The surface this binder covers runs from a strand and its adjoining loop, across the face of a helix, to a largely hydrophobic loop with charged residues nearby. It belongs to a bacterial JAMM-motif (Jab1/MPN) protein annotated as proteasome lid subunit RPN8/RPN11. The binder is an 89-residue miniprotein that presents a four-stranded sheet to it.

Target sequence: MVKVSAEIIEQIKKHGEETYPEECCGVLIGKFSQDEKEIFEFLRIENSSESEKNRRFLITPENYLMAERYSREKNLDIVGFYHSHPDHPAKPSDYDREHALPFFSYFIVSVENGIAKEINSWVLKEDRSGFEFEEIEIKNKI

Starting binder: MSLEEELMELLERVLREARVDEEEAERLKDLVRRAVASGPEYVSSREIEAKDGGKRRDFIIFIDKGRILPIRVYSKKGRVRVVAFLEEQ

The two are predicted to dock like this:
């Protein structure tokens, strides 16, 4: 299970709408706690100017290192990643499975005709046969 | 101490604490040594206590040419699971 504020969810959805019909991606930052994750922040990955753009949502080593340094300065961890699926469901493709890192949450946002519809979280199975659905718990602090 | 040496010392300690079978531990250590022969670019690790009371140690190792080697060592009640991936070509 992963906990996240409604505000962060809406901002991630907005990112997907802004890049439509292209995929957006970014990094989820927070803490691990007893097999659970809590997201406090996210980082947009705006410009992959290298050939890795053809790999869609792949996070480059450079982007990973930048996000890790950022999170370390705040005593936080990278807990996952997000990307959008323009005109496709909020669930992993075979491409997603082939290129996913284990351990992390993958938020996928469906964006249909420029409007974000659904956001789901997925975690790669340890045998790499596919993803497991991960429940998102939306936090309401006030 | 080099980043490779720090990685191998940490990995050996984790495998020993998890009581990984010696043959499996040696195979994993050999795999990691070969993967990082040119020196790893970066190493991240963390320990997570699982819901079932198990412990997990995750490594994310940036090798070279954008390759990433993720490793998870999980132990509970004498069961050990090691997951290691090299990126394809």
């Amino acid at each position: 299970m992963v906990k996240v504020s409604a505000e962060i969810i809406e901002q991630i959805k907005k990112h997907g709408e802004e890049t439509y019909p292209e995929e957006c991606c970014g990094v989820l930052i927070g803490k691990f706690s007893q097999d659970e994750k809590e997201i406090f922040e996210f980082l947009r990955i705006e410009n992959s100017s290298e050939s890795e753009k053809n790999r869609r949502f792949l996070i480059t080593p450079e982007n990973y290192l930048m996000a890790e340094r950022y999170s370390r300065e705040k005593n936080l961890d990278i807990v996952g990643f997000y990307h959008s699926h323009p005109d496709h469901p909020a669930k992993p493709s075979d491409y997603d499975r082939e290129h996913a890192l284990p351990f992390f949450s993958y938020f996928i946002v469906s964006v249909e005709n420029g409007i974000a519809k659904e956001i789901n979280s997925w975690v790669l199975k340890e045998d790499r046969s596919g993803f497991e659905f991960e429940e998102i718990e939306i936090k309401n602090k006030i | 101490m080099s980043l490779e040496e720090e990685l191998m010392e940490l990995l050996e300690r984790v495998l020993r604490e998890a009581r990984v079978d010696e043959e499996e531990a040696e195979r994993l250590k050999d795999l990691v040594r070969r993967a990082v022969a040119s020196g790893p670019e970066y190493v991240s690790s963390r320990e997570i206590e699982a819901k079932d009371g198990g412990k997990r140690r995750d490594f994310i190792i940036f090798i070279d040419k954008g390759r990433i080697l993720p490793i998870r060592v999980y132990s509970k009640k004498g069961r050990v699971r090691v997951v290691a991936f090299l990126e394809e070509q």

Every structure and every effect on binding here comes from computation, not experiment. Each design is compared with the baseline, meaning the best design up to that point.

The first design changes tyrosine 42 to arginine and phenylalanine 85 to tyrosine. Tyr42 lies against the target's Leu65 and hydrogen-bonds to its Glu68, while Phe85 touches its Pro102 and Arg128. Following these edits, the target is predicted to be bound worse than by the baseline. The variant cannot be placed reliably, and neither edit can be singled out.

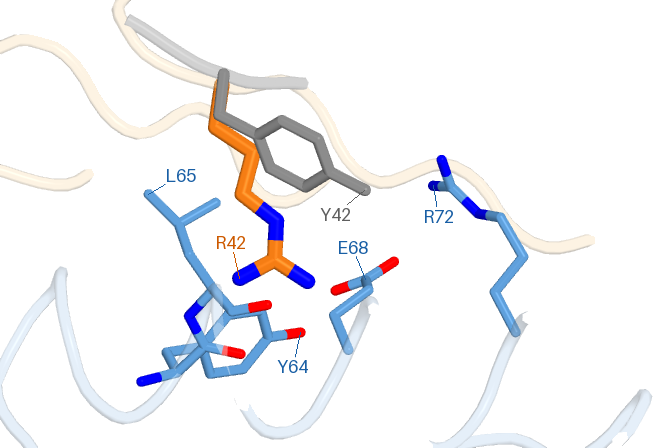
Tyrosine 42 to arginine, laid onto the earlier pose near the target's Tyr64, Leu65 and Glu68, with the old side chain gray, the new one orange and the target's residues blue. Throughout, dashed lines are the polar contacts of just the one model drawn; only those that persist from model to model count as bonds in the text.

Next come phenylalanine 85 to aspartate and glutamate 87 to glutamine. Phe85 sits by the target's Pro102 and Arg128, and Glu87 has no steady partner. Predicted affinity turns out higher, so this becomes the baseline. Asp85 stays against Arg128, and Gln87 hydrogen-bonds to that arginine and to the target's Ala100 backbone. An acid plausibly suits the positive neighbor, but the credit belongs to the pair.

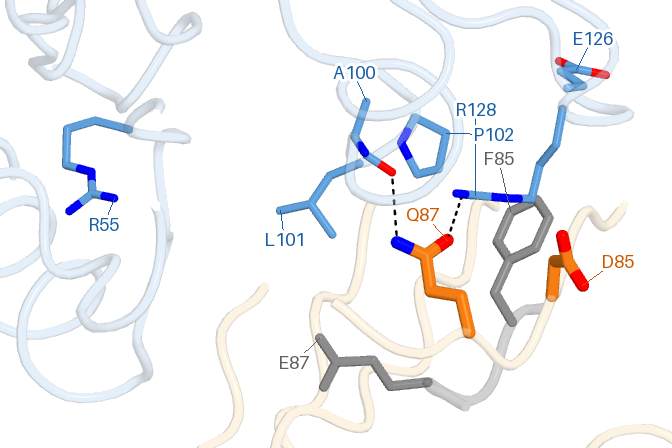
Phenylalanine 85 to aspartate and glutamate 87 to glutamine, near the target's Ala100, Pro102 and Arg128.

Changing glutamine 87 to isoleucine replaces the side chain making those hydrogen bonds. Judged against the baseline, the modelled hold is firmer, and the edit is carried forward. Ile87 rests on the target's Leu101 and Arg128, and binder Arg72 gains a salt bridge to the target's Glu126. Covering the leucine is probably worth more than hydrogen bonds that water can also supply.

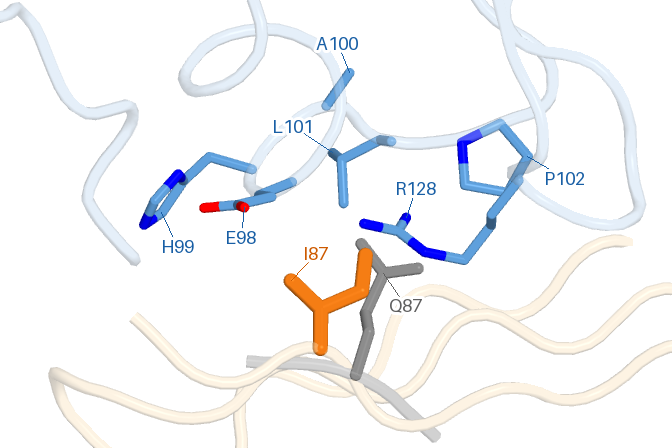
Glutamine 87 to isoleucine, near the target's Ala100, Leu101 and Arg128.

The next edit is glutamate 41 to glutamine. Glu41 touches the target's Pro61 and lies near the like charge of its Glu62. The target is expected to be bound about as well as before, so the baseline stays. Gln41 keeps the proline contact, and the repulsion it removes was apparently minor.

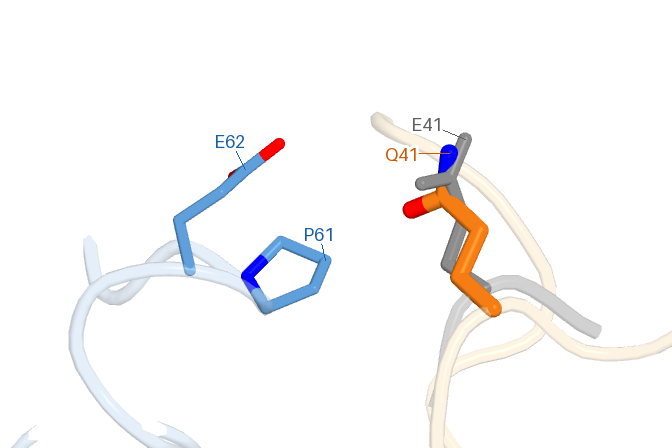
Glutamate 41 to glutamine, beside the target's Pro61 and Glu62.

Phenylalanine 62 to isoleucine swaps out a second-strand ring that leans on the target's Pro61 and Tyr64. Computed affinity comes out lower. Ile62 only grazes them, and the binder's first strand loses backbone hydrogen bonds to the target's Gln34 and Arg72. Being hydrophobic seems insufficient here without the ring's reach.

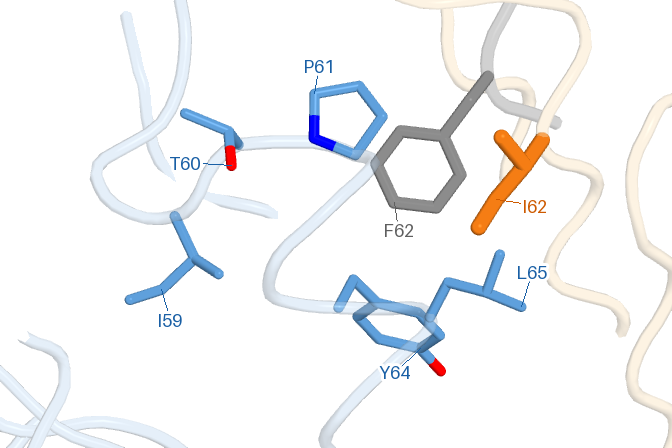
Phenylalanine 62 to isoleucine, facing the target's Pro61 and Tyr64.

Serine 44 to isoleucine alters a residue that touches the target's Tyr64 and hydrogen-bonds to its Glu68. Against the baseline, the predicted hold is looser. Ile44 touches both but has no hydroxyl to offer the carboxylate, which likely explains the loss. Neighboring Ser45 also gives up its backbone bond to the target's Arg72.

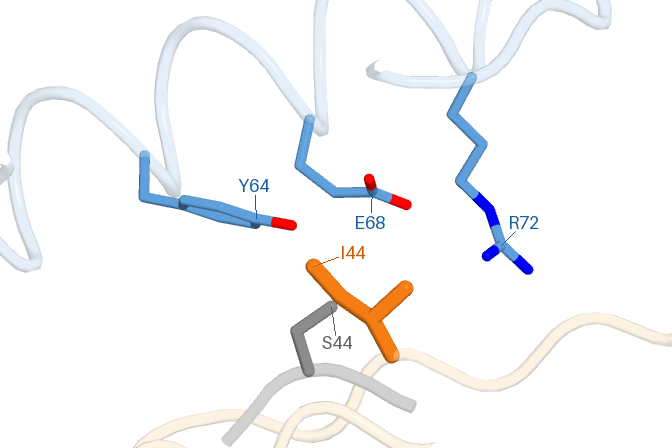
Serine 44 to isoleucine, by the target's Tyr64, Glu68 and Arg72.

Another design combines isoleucine 60 to arginine with isoleucine 87 to lysine. Ile60 sits on the target's Phe103 and Phe104, and Ile87 on its Leu101 and Arg128. Following these edits, binding is predicted to be far worse, and no dependable binding arrangement emerges. Both edits put charge against hydrophobic surface, which is probably costly, though their shares cannot be separated.

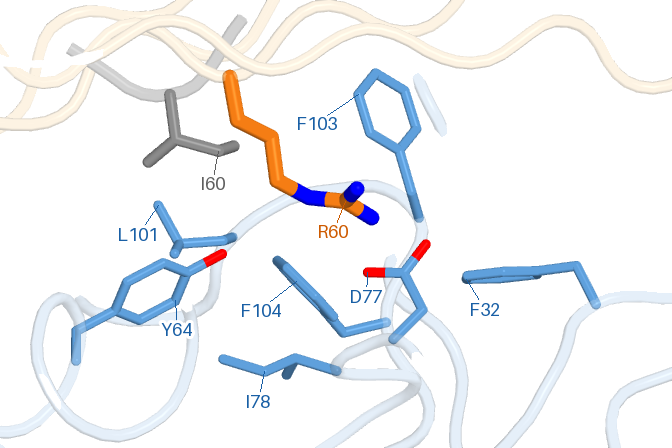
Isoleucine 60 to arginine, near the target's Tyr64, Phe103 and Phe104.

Alanine 50 to glutamate enlarges a residue that just brushes the target's Gln34 and Asp35. Modelled affinity turns out lower. Glu50 lands near Asp35, binder Arg56 loses its salt bridge to that aspartate, and binder Glu49 loses its backbone bond to Gln34. Repulsion between the acids probably unsettles this edge.

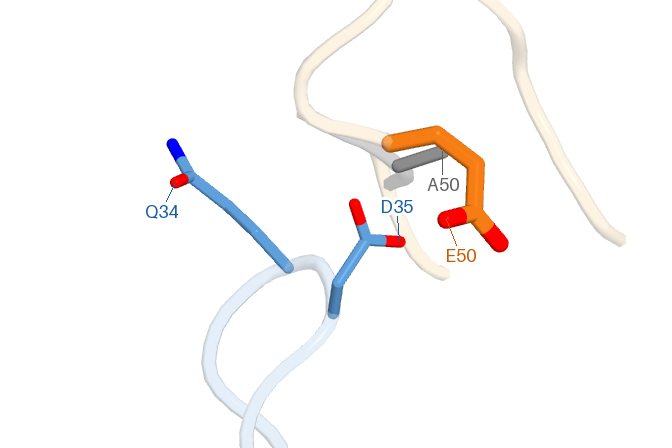
Alanine 50 to glutamate, next to the target's Gln34 and Asp35.

Isoleucine 68 to valine shortens a third-strand side chain resting on the target's Leu101. The computed hold is neither firmer nor looser, and Ile68 stays. Valine still reaches the leucine, so the extra carbon seems dispensable.

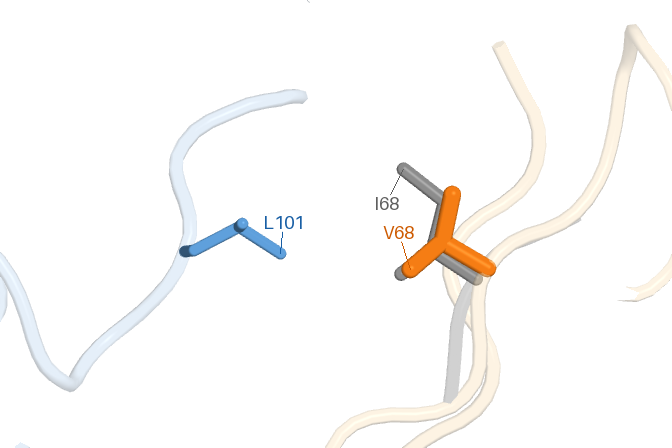
Isoleucine 68 to valine, against the target's Leu101.

Then there is arginine 46 to methionine. In the baseline, Arg46 hydrogen-bonds to the backbone of the target's Ile78. The target is predicted to be bound less well after this edit. Met46 settles against the target's Phe32 and Phe104, but that apparently fails to repay the lost hydrogen bond.

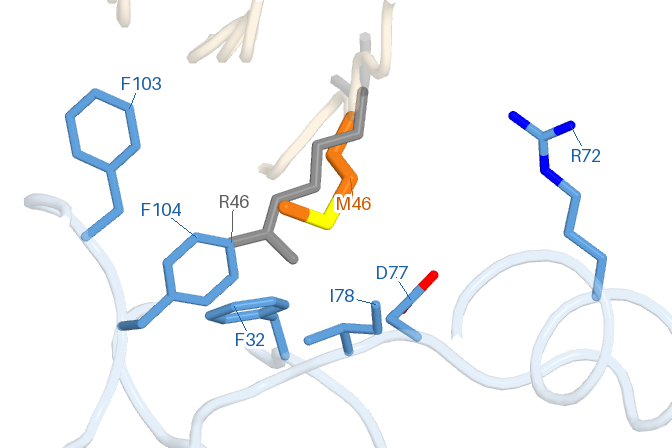
Arginine 46 to methionine, among the target's Phe32, Ile78 and Phe104.

On the binder's third strand, arginine 72 to tyrosine replaces a residue that touches the target's Phe103 and forms a salt bridge with its Glu126. Predicted affinity is essentially unchanged, and the arginine stays. Tyr72 lies on Pro102 and Phe103, while binder Asp58 and Ile60 leave Phe103 and the bridge from binder Arg56 to the target's Asp35 goes. Gains and losses seem to cancel.

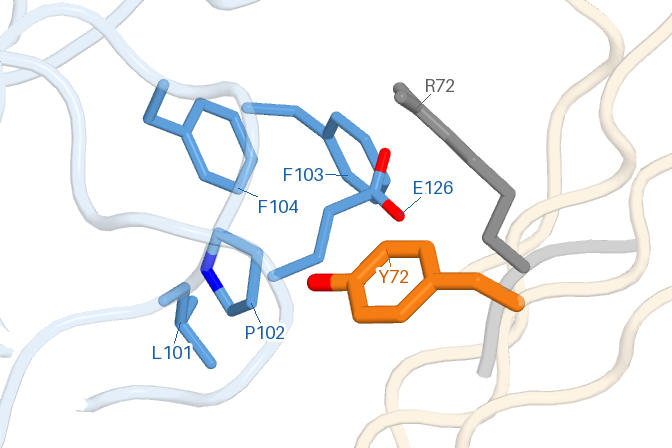
Arginine 72 to tyrosine, near the target's Pro102, Phe103 and Glu126.

Glutamate 41 to methionine is paired with glutamate 49 to lysine. Glu41 touches the target's Pro61, and Glu49 bonds backbone to backbone with its Gln34. The modelled hold is about as firm as the baseline's, so neither edit is kept. Both contacts survive, as fits a main-chain bond that needs no particular side chain.

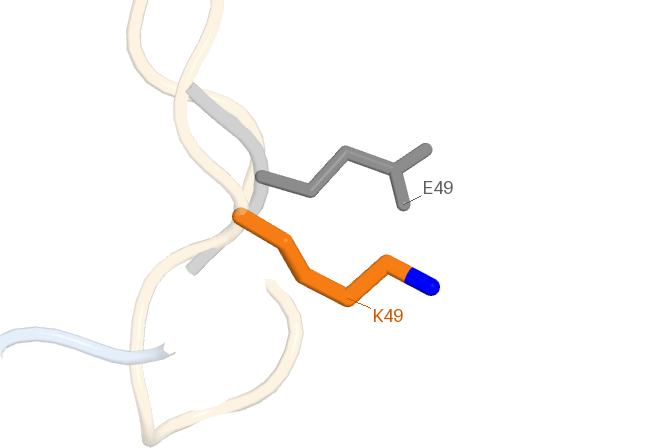
Glutamate 49 to lysine, with no target residue close enough to be drawn.

Arginine 72 to lysine returns to the binder residue touching the target's Phe103 and Glu126. Following this edit, the target is expected to be bound worse. Lys72 keeps both interactions. Binder Arg56 loses its bridge to the target's Asp35, but that also happened with tyrosine, so the contacts don't explain the drop.

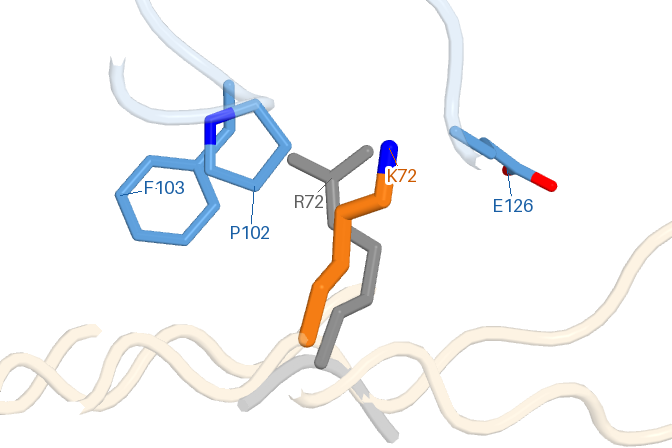
Arginine 72 to lysine, by the target's Phe103 and Glu126.

Isoleucine 87 to alanine trims the side chain covering the target's Leu101 and Arg128. Computed affinity turns out lower. Ala87 hardly reaches either, and binder Arg72 loses its bridge to the target's Glu126. Together with the glutamine comparison, this suggests the position needs nonpolar bulk.

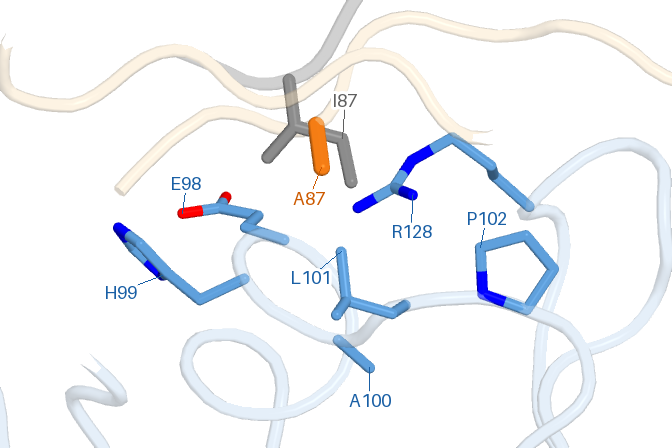
Isoleucine 87 to alanine, near the target's Ala100, Leu101 and Arg128.

Proline 70 to alanine changes a third-strand residue lying against the target's Pro102 and Phe103. Judged against the baseline, the predicted hold is firmer, and this becomes the new baseline. Ala70 touches only Pro102. Binder Asp85 now reaches that proline and forms a salt bridge with the target's Arg128, although the bridge from binder Arg72 to Glu126 is lost. Proline fits poorly in most strands, so alanine may let the sheet settle better.

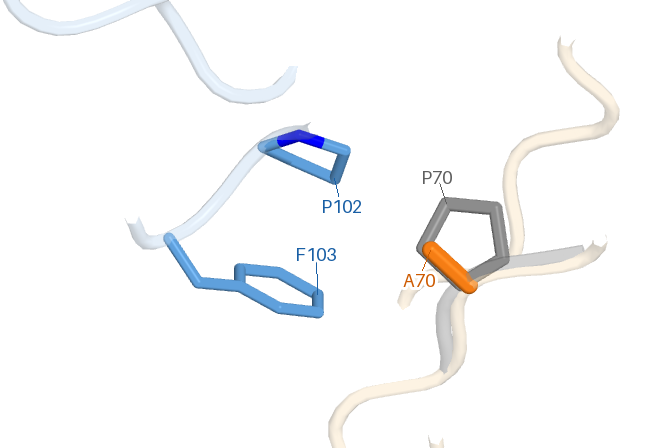
Proline 70 to alanine, facing the target's Pro102 and Phe103.

Aspartate 58 to glutamate lengthens a second-strand residue touching the target's Phe103. The target is predicted to be bound worse than by the baseline. Glu58 only skims Pro102 and Phe103, binder Ile60 and Ile68 slip off Phe103 and Leu101 respectively, and binder Arg56 trades the target's Asp35 for Glu126. The longer acid seems to shift the fit.

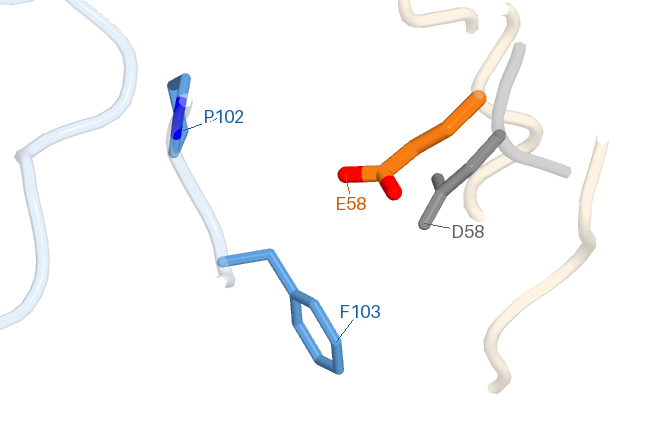
Aspartate 58 to glutamate, beside the target's Pro102 and Phe103.

The best design overall carries Ala70, Asp85 and Ile87. It is predicted to bind far better than the starting binder, with a confidently modelled interface.

Final binder: MSLEEELMELLERVLREARVDEEEAERLKDLVRRAVASGPEYVSSREIEAKDGGKRRDFIIFIDKGRILAIRVYSKKGRVRVVADLIEQ

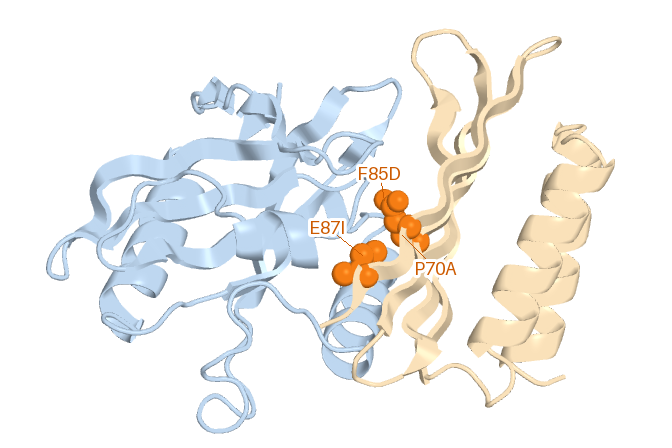
The whole final complex, with the target pale blue, the binder pale orange and the side chains that differ from the start as orange spheres.

For the target's loop from Leu101 to Phe104, the predictions favor nonpolar cover from the binder: isoleucine at 60 and 87, isoleucine or valine at 68, and alanine over proline at 70. Around that patch they favor a short acid at binder position 58, arginine or tyrosine at 72, and Asp85 facing the target's Arg128, though Asp85 was never tested alone. The target's helix is best served by the binder's Phe62 ring on Pro61 and Tyr64, with the hydroxyls of binder Tyr42 and Ser44 meeting Glu68. At the far edge, they favor binder Arg46 bonding to the target's Ile78 backbone, and the best design keeps binder Arg56 paired with Asp35. Binder positions 41 and 49 look tolerant.

The predictions argue against an acid at binder position 50, positive charges at 60 and 87 together, smaller side chains at 62 or 87, lysine at 72, glutamate at 58, and trading the hydrogen bonds at 44 or 46 for hydrophobic contact.